# Fitting a minibinder to the surface of ArsR

The surface of ArsR that our binder covered was largely helical. It brought together a stretch near the beginning of the target chain and another much further along, with hydrophobic side chains lying among polar and charged ones.

The target sequence was: MQKFLTIISAINDESRVLILHHLLRYKELCVCDLQELLNMGQSRLSRHLKILKDAGFLYVKRKGTWAYYGINNELLKLHSDLFENIKNLDIDNIVLEQNTCENDK

The starting binder, 82 residues long, was: SIEEEFEKLMKKYFGKSDVIKLMLLKALFVTAEEEGLSEKILEELYNEVEKIAEEAEKKGESKEELFDKIVEVFEKFFEENQ

This is the structural model for those sequences.
Amino acid sequence: MQKFLTIISAINDESRVLILHHLLRYKELCVCDLQELLNMGQSRLSRHLKILKDAGFLYVKRKGTWAYYGINNELLKLHSDLFENIKNLDIDNIVLEQNTCENDK
Amino acid sequence: SIEEEFEKLMKKYFGKSDVIKLMLLKALFVTAEEEGLSEKILEELYNEVEKIAEEAEKKGESKEELFDKIVEVFEKFFEENQ
Repeated sequence: MQKFLTIISAINDESRVLILHHLLRYKELCVCDLQELLNMGQSRLSRHLKILKDAGFLYVKRKGTWAYYGINNELLKLHSDLFENIKNLDIDNIVLEQNTCENDK
Repeated sequence: SIEEEFEKLMKKYFGKSDVIKLMLLKALFVTAEEEGLSEKILEELYNEVEKIAEEAEKKGESKEELFDKIVEVFEKFFEENQ
């Protein structure tokens, strides 16, 4: 059972909140989408994804050479109000770009 | 409103620049309201958070330590009042 503090601490980070923000909006994204959307190098992204996955936020699956990430439905249901507020974050100082590995415009 | 007073309290101790902590704490308070904690219980929650924040300031505890303690208060109130 994940402790409440572990769950909240995993999202007490701007980069991890942005990762969840994009996954809540686009449901499932490949690693390349996340790297591009966040303008983030591979090692930093991998560390954040591991923290989120270990806290129970993410699933990962492979489709060929790509790793795809999404939010675990169980955690989303349990804390739906909190995730709704993450989705509505004020990011006035952050430019969001919508790209996918298969839809690069 | 008690939500507005809570936001002011958090801004006092975390400052306006710690956007993520402020957002998460607001989201937790809104969640407590939506889960049906009564206004009386929300006032008790507010008072306990204020006490913890005052003690943390006197002890020179980091903002990360204070944040964790406040989250634990929310967890306690959710468990006791669910």

The binder faced ArsR with its second and fourth helices. At each step, a script mutated the best design so far, which we will call the parent sequence. All the structures and outcomes here are a model's predictions, and none was checked by experiment.

## 1. Positions 21 and 75

The first step paired K to I at position 21 with E to A at position 75, and predicted binding was much weaker. In helix 2, K21 had rested against target N12. In helix 4, E75 had touched target F4 and hydrogen-bonded to its backbone, a bond that alanine's side chain cannot make. The model could not place the variant reliably, and neither mutation could be blamed alone.

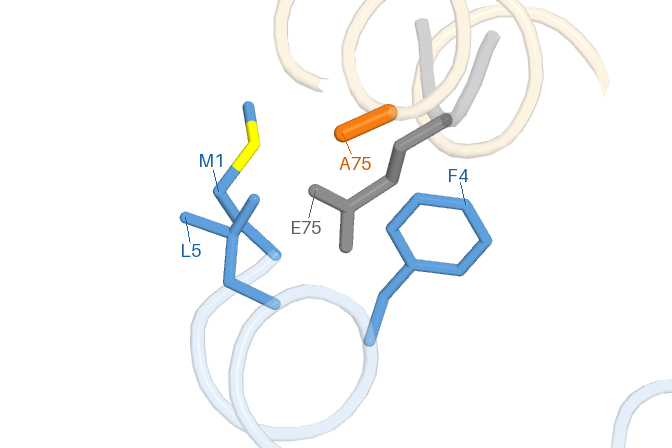
E to A at position 75 near target M1, F4 and L5, with the old side chain gray, the new one orange and target residues blue. Dashes in these pictures mark polar contacts in a single prediction; the discussion ignores those that don't recur across predictions.

## 2. Position 24

With L to R at position 24, the design was far less likely to bind, by the model. This helix 2 leucine had sat against target I11 and N12. No dependable pose emerged, but a long, charged side chain was probably hard to accommodate there.

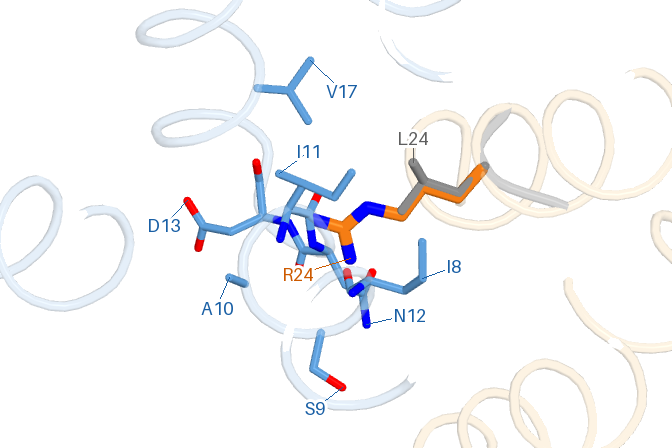
L to R at position 24, laid onto the parent's pose, near target I8, I11 and N12.

## 3. Positions 24 and 34

Next came L to F at position 24 and E to D at position 34, with a strongly negative predicted effect. Phenylalanine may have crowded target I11 and N12, while aspartate kept the negative charge that had lain near target D81. With two mutations and an uncertain pose, the cause remained open.

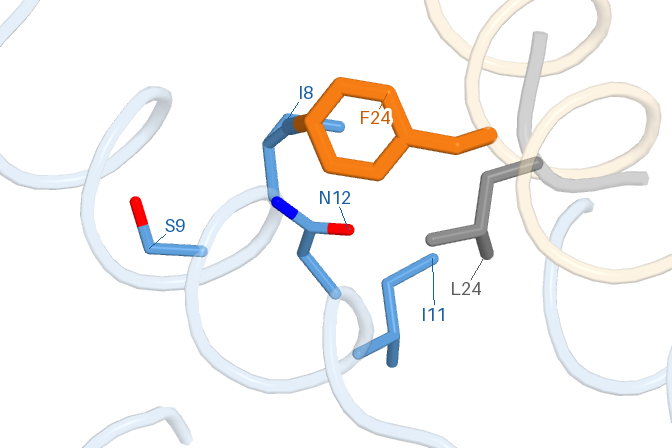
L to F at position 24, with target I8, S9, I11 and N12.

## 4. Position 23

After M to I at position 23, the binder was predicted to bind more weakly. Methionine had reached from helix 2 to L89 in a target loop. Isoleucine is shorter and branches close to the backbone, so it may have lacked that reach, although the model offered no trustworthy pose to check.

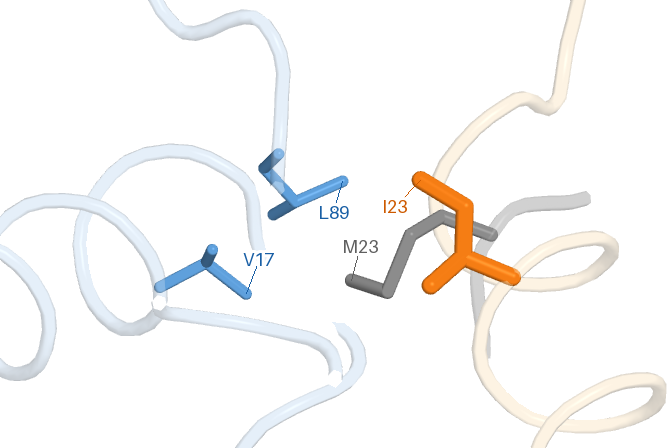
M to I at position 23, with target V17 and L89.

## 5. Position 20

The mutation I to Y at position 20 made predicted binding far weaker. In helix 2, isoleucine had nestled against target N12, E14 and V17. The variant's placement was uncertain, but a broad aromatic ring plausibly fitted this spot less well than a compact aliphatic side chain.

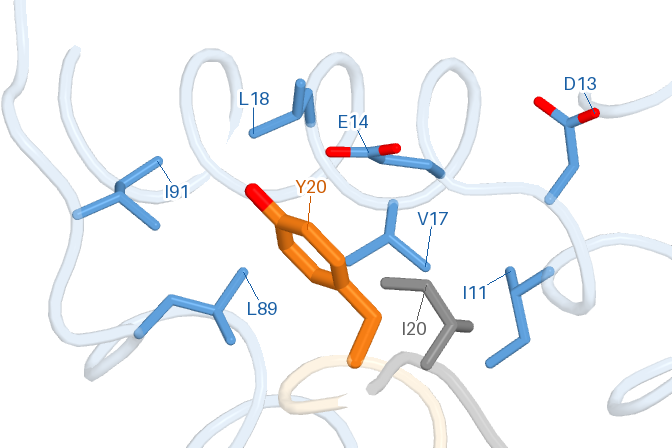
I to Y at position 20, with target residues including E14, V17 and L89.

## 6. Position 20

For I to R at position 20, the predicted effect was negative. Arginine hydrogen-bonded to the backbone of target I11 and lay against target D13 and E14, giving up the contacts with N12 and V17. Elsewhere, binder E64 lost its hydrogen bond to target N12, and binder E72 came away from target L5. The new bond apparently did not repay those losses.

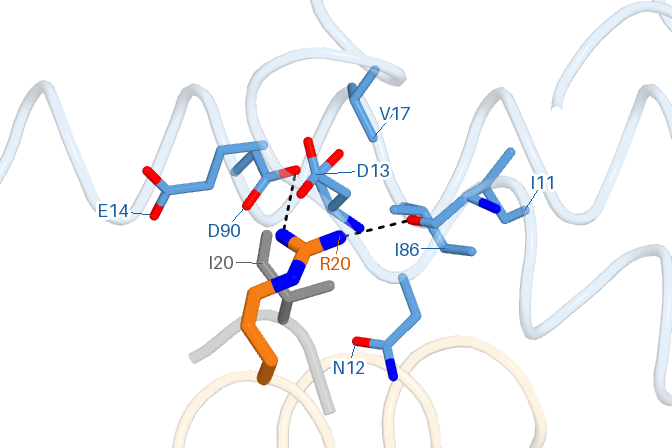
I to R at position 20, near target I11, N12, D13, E14 and V17.

## 7. Positions 35 and 64

Combining E to Q at position 35 with E to H at position 64 weakened predicted binding. Position 35, in helix 2, went from having no consistent partner to grazing target K77. In helix 4, histidine only brushed target N12, where glutamate had made a hydrogen bond. That lost bond was a possible cause, and the starting design remained the parent sequence.

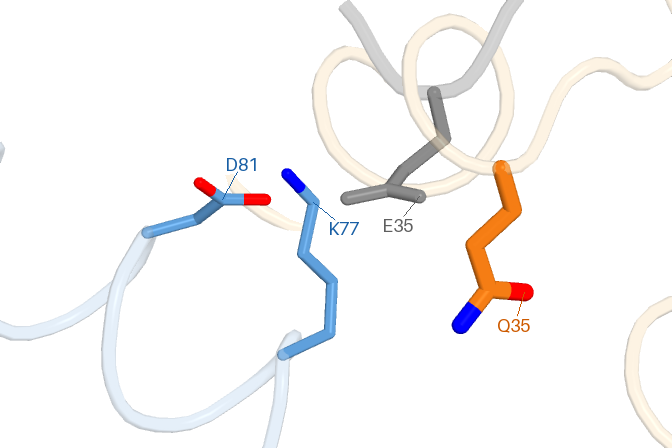
E to Q at position 35, with target K77 and D81.

## 8. Position 24

With L to A at position 24, the design was predicted to bind much more tightly. Alanine touched target I8, replacing leucine's contacts with I11 and N12. Binder K21 gained a hydrogen bond to target N12, while binder M23 met target I86 and hydrogen-bonded through its own backbone to target N85. Contacts from M23 to target L89 and from binder E72 to target L5 were lost.

The small side chain probably let helix 2 settle more snugly, which would also fit the results with arginine and phenylalanine. This variant became the parent sequence.

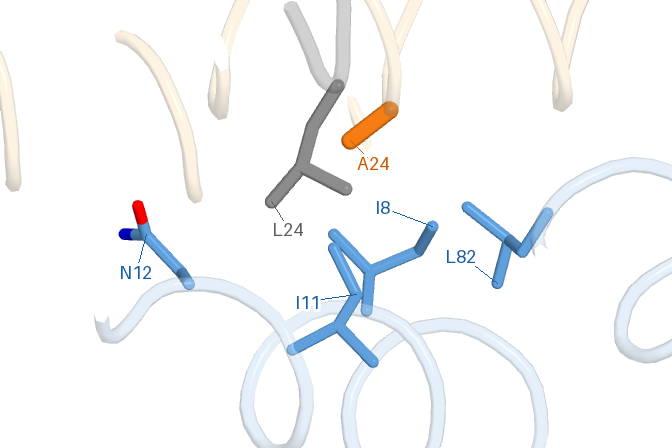
L to A at position 24, with target I8, I11, N12 and L82.

## 9. Positions 34 and 64

Together, E to Y at position 34 and E to T at position 64 had a large negative predicted effect. Tyrosine removed a negative charge near target D81 and leaned on target K77, but threonine lost the hydrogen bond to target N12. Binder M23 and T31 picked up contacts with target L82 and F4, respectively, while losing their hydrogen bonds to target N85 and D81. Binder A27 also left D81. Any relief of repulsion seemed to be outweighed by the lost bonds.

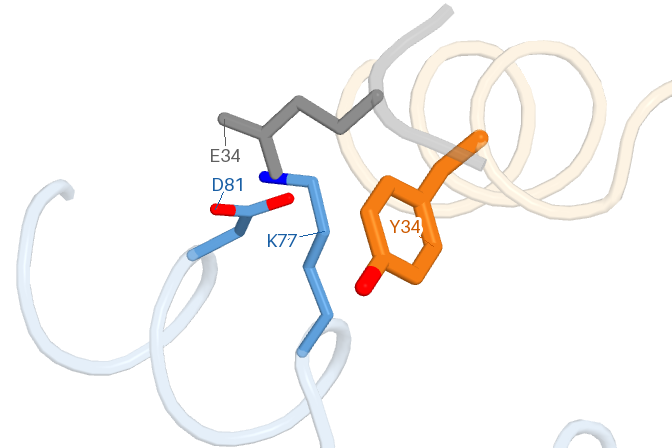
E to Y at position 34, with target K77 and D81.

## 10. Position 64

On its own, E to D at position 64 left the design less likely to bind, by the model. Aspartate kept the charge but was one methylene shorter, and it scarcely reached target N12. The hydrogen bonds to N12 from binder positions 64 and 21 both disappeared, suggesting that charge was insufficient without the reach.

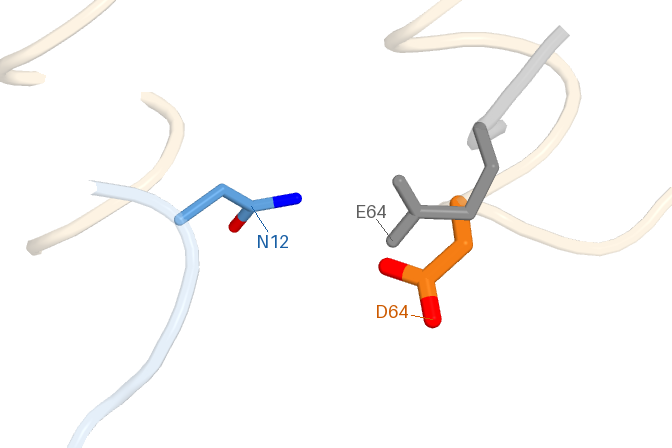
E to D at position 64, with target N12.

## 11. Positions 2, 72, 74 and 78

This step combined I to L at position 2, E to M at position 72, F to H at position 74 and F to Y at position 78. Predicted binding was stronger. In helix 4, methionine settled against target L5, which glutamate had only skimmed, giving that leucine a hydrophobic partner. Position 78 still rested on target F4, position 74 still grazed it, and position 2, in helix 1, had no lasting target contact. M72 offered the clearest explanation but was never tried alone, and all four mutations were carried forward.

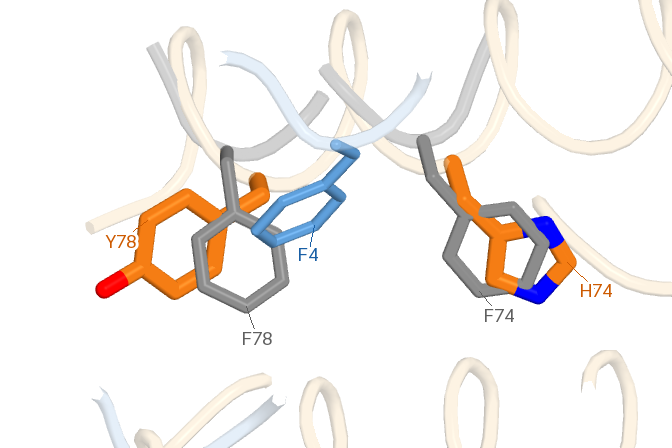
F to Y at position 78 and F to H at position 74, with target F4.

## 12. Position 20

Predicted binding became much weaker with I to W at position 20. Tryptophan kept contact with target E14 and V17 and reached target L89, but lost target N12. As with tyrosine, the ring's shape probably suited this site poorly.

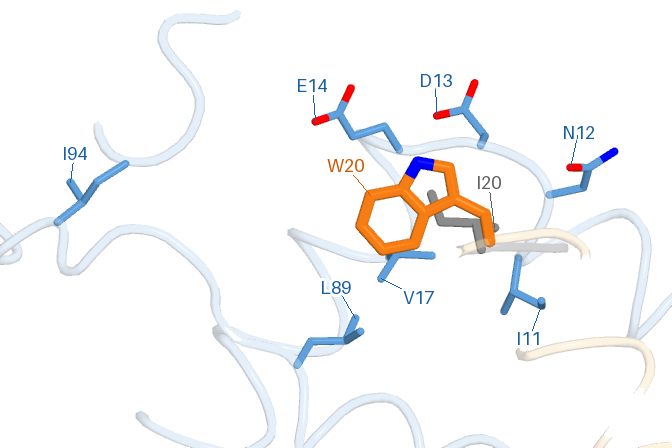
I to W at position 20, near target N12, E14, V17 and L89.

## 13. Positions 26 and 32

For K to Q at position 26 with A to L at position 32, the predicted effect was positive. Both lay in helix 2. Glutamine gave up a faint contact with target N85, while leucine reached target F4, which alanine had not. Binder I20 also gained a contact with target I94. Extra hydrophobic cover for F4 may have helped, though the mutations were not separated. Both entered the parent sequence.

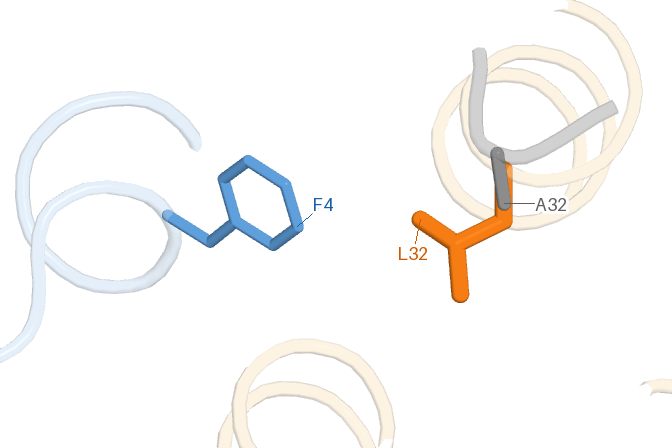
A to L at position 32, with target F4.

## 14. Position 75

The single mutation E to R at position 75 made the design far less likely to bind, by the model. Glutamate had lain against target Q2 and F4 and hydrogen-bonded to the backbone of target K3 and F4. Arginine touched target L5 instead. Binder A24, D68 and V71 lost contacts with target I8, L5 and F4, respectively, although binder M23 gained target I11 and L82.

A carboxylate can accept hydrogen bonds from the exposed backbone NH groups at the start of a helix. Arginine's side chain cannot, so the mutation probably removed an anchor.

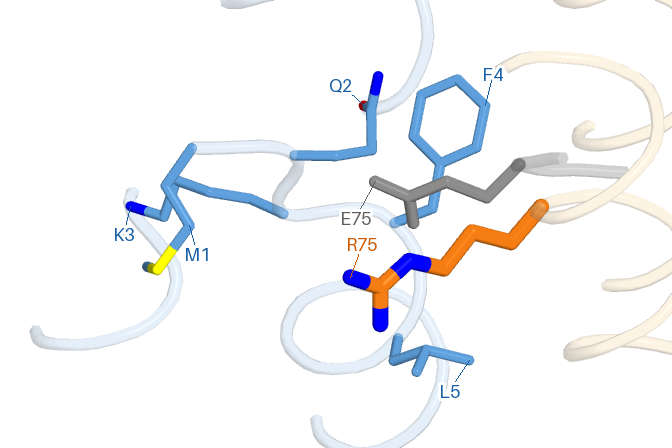
E to R at position 75, with target M1 through L5.

## 15. Positions 74 and 75

With H to R at position 74 and E to I at position 75, the binder was predicted to bind far more weakly. Histidine had only brushed target F4, whereas glutamate had held the target backbone. No reliable pose was found, but losing that hold would fit the results with alanine and arginine at position 75.

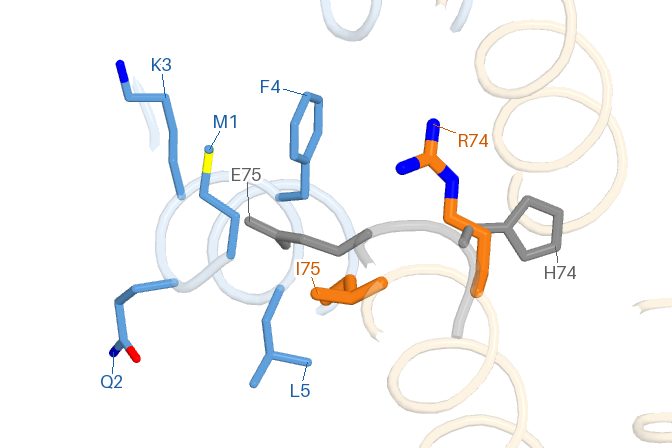
E to I at position 75 and H to R at position 74, with target M1 through L5.

## 16. Positions 31, 34, 64 and 78

Here the mutations were T to R at position 31, E to Q at position 34, E to R at position 64 and Y to W at position 78. Predicted binding was essentially unchanged. In helix 2, R31 still touched target K77 and L78 and replaced threonine's hydrogen bond to target D81 with a salt bridge, though its charge now sat near the positive K77. Q34 removed a likely repulsion with D81 but let go of K77, and W78 stayed on target F4.

Meanwhile, binder positions 64 and 21 lost their hydrogen bonds to target N12, and binder M23 and A24 parted from target L89 and I8. Gains and losses may have cancelled, and the parent sequence was kept.

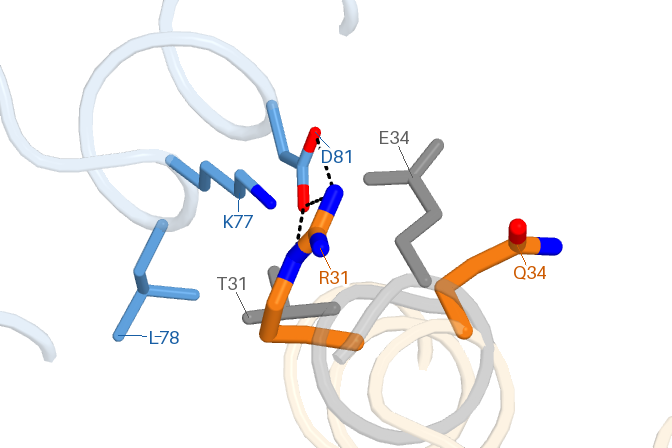
T to R at position 31 and E to Q at position 34, with target K77, L78 and D81.

## 17. Positions 23, 24, 71 and 78

This step brought M to I at position 23, A to L at position 24, V to I at position 71 and Y to V at position 78. The predicted effect was strongly negative. I23 still touched target N85 but lost the hydrogen bond to it, along with target I86 and L89. L24 added target I11 and N12 to its contact with I8. I71 lost target F4, while V78 kept F4 and added target M1.

Binder K21 also lost its bond to target N12, and binder L28 and T31 left target L78 and K77. Earlier single mutations pointed to positions 23 and 24 as likely contributors.

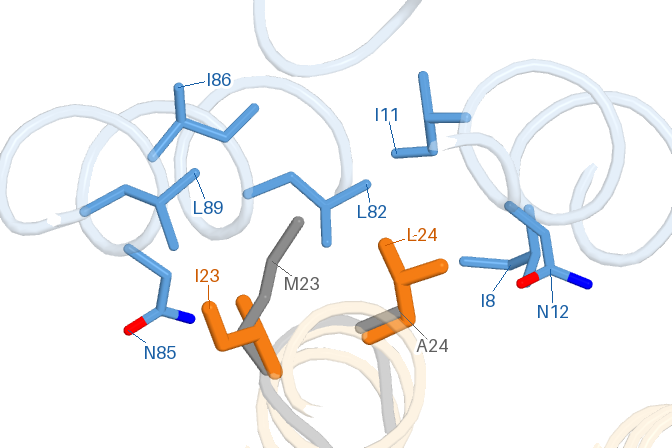
M to I at position 23 and A to L at position 24, near target I8, I11, N12, N85, I86 and L89.

## The resulting design

The best design overall came from step 13 and was predicted to bind much more tightly than the start. It carried A24 from step 8, then L2, M72, H74 and Y78 from step 11, and Q26 and L32 from step 13.

Its sequence was: SLEEEFEKLMKKYFGKSDVIKLMALQALFVTLEEEGLSEKILEELYNEVEKIAEEAEKKGESKEELFDKIVMVHEKFYEENQ

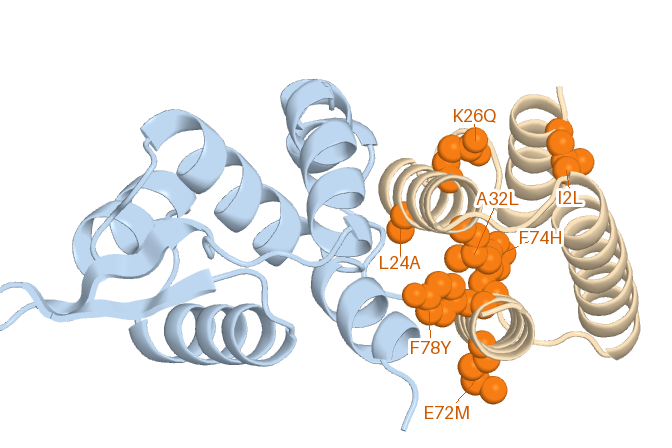
The whole final complex, with the target pale blue, the binder pale orange and the side chains that differ from the start as orange spheres.

## What ArsR asked of a binder

The predictions favored hydrophobic cover for target F4, L5 and I8, supplied by binder L28, L32, F67, V71, M72 and Y78. Along helix 2, they preferred a compact isoleucine at position 20, a flexible methionine at position 23 and, most clearly, a small alanine at position 24.

Among polar contacts, they favored glutamate at position 75 to hold the backbone of target K3 and F4. Binder K21 and E64 bonded to target N12, and binder T31 to target D81, although one combination with a salt bridge to D81 did about as well without the N12 bonds.

By the model, the things to avoid were bulk at position 24, aromatic rings or arginine at position 20, isoleucine at position 23, a shorter side chain at position 64, and giving up the carboxylate at position 75.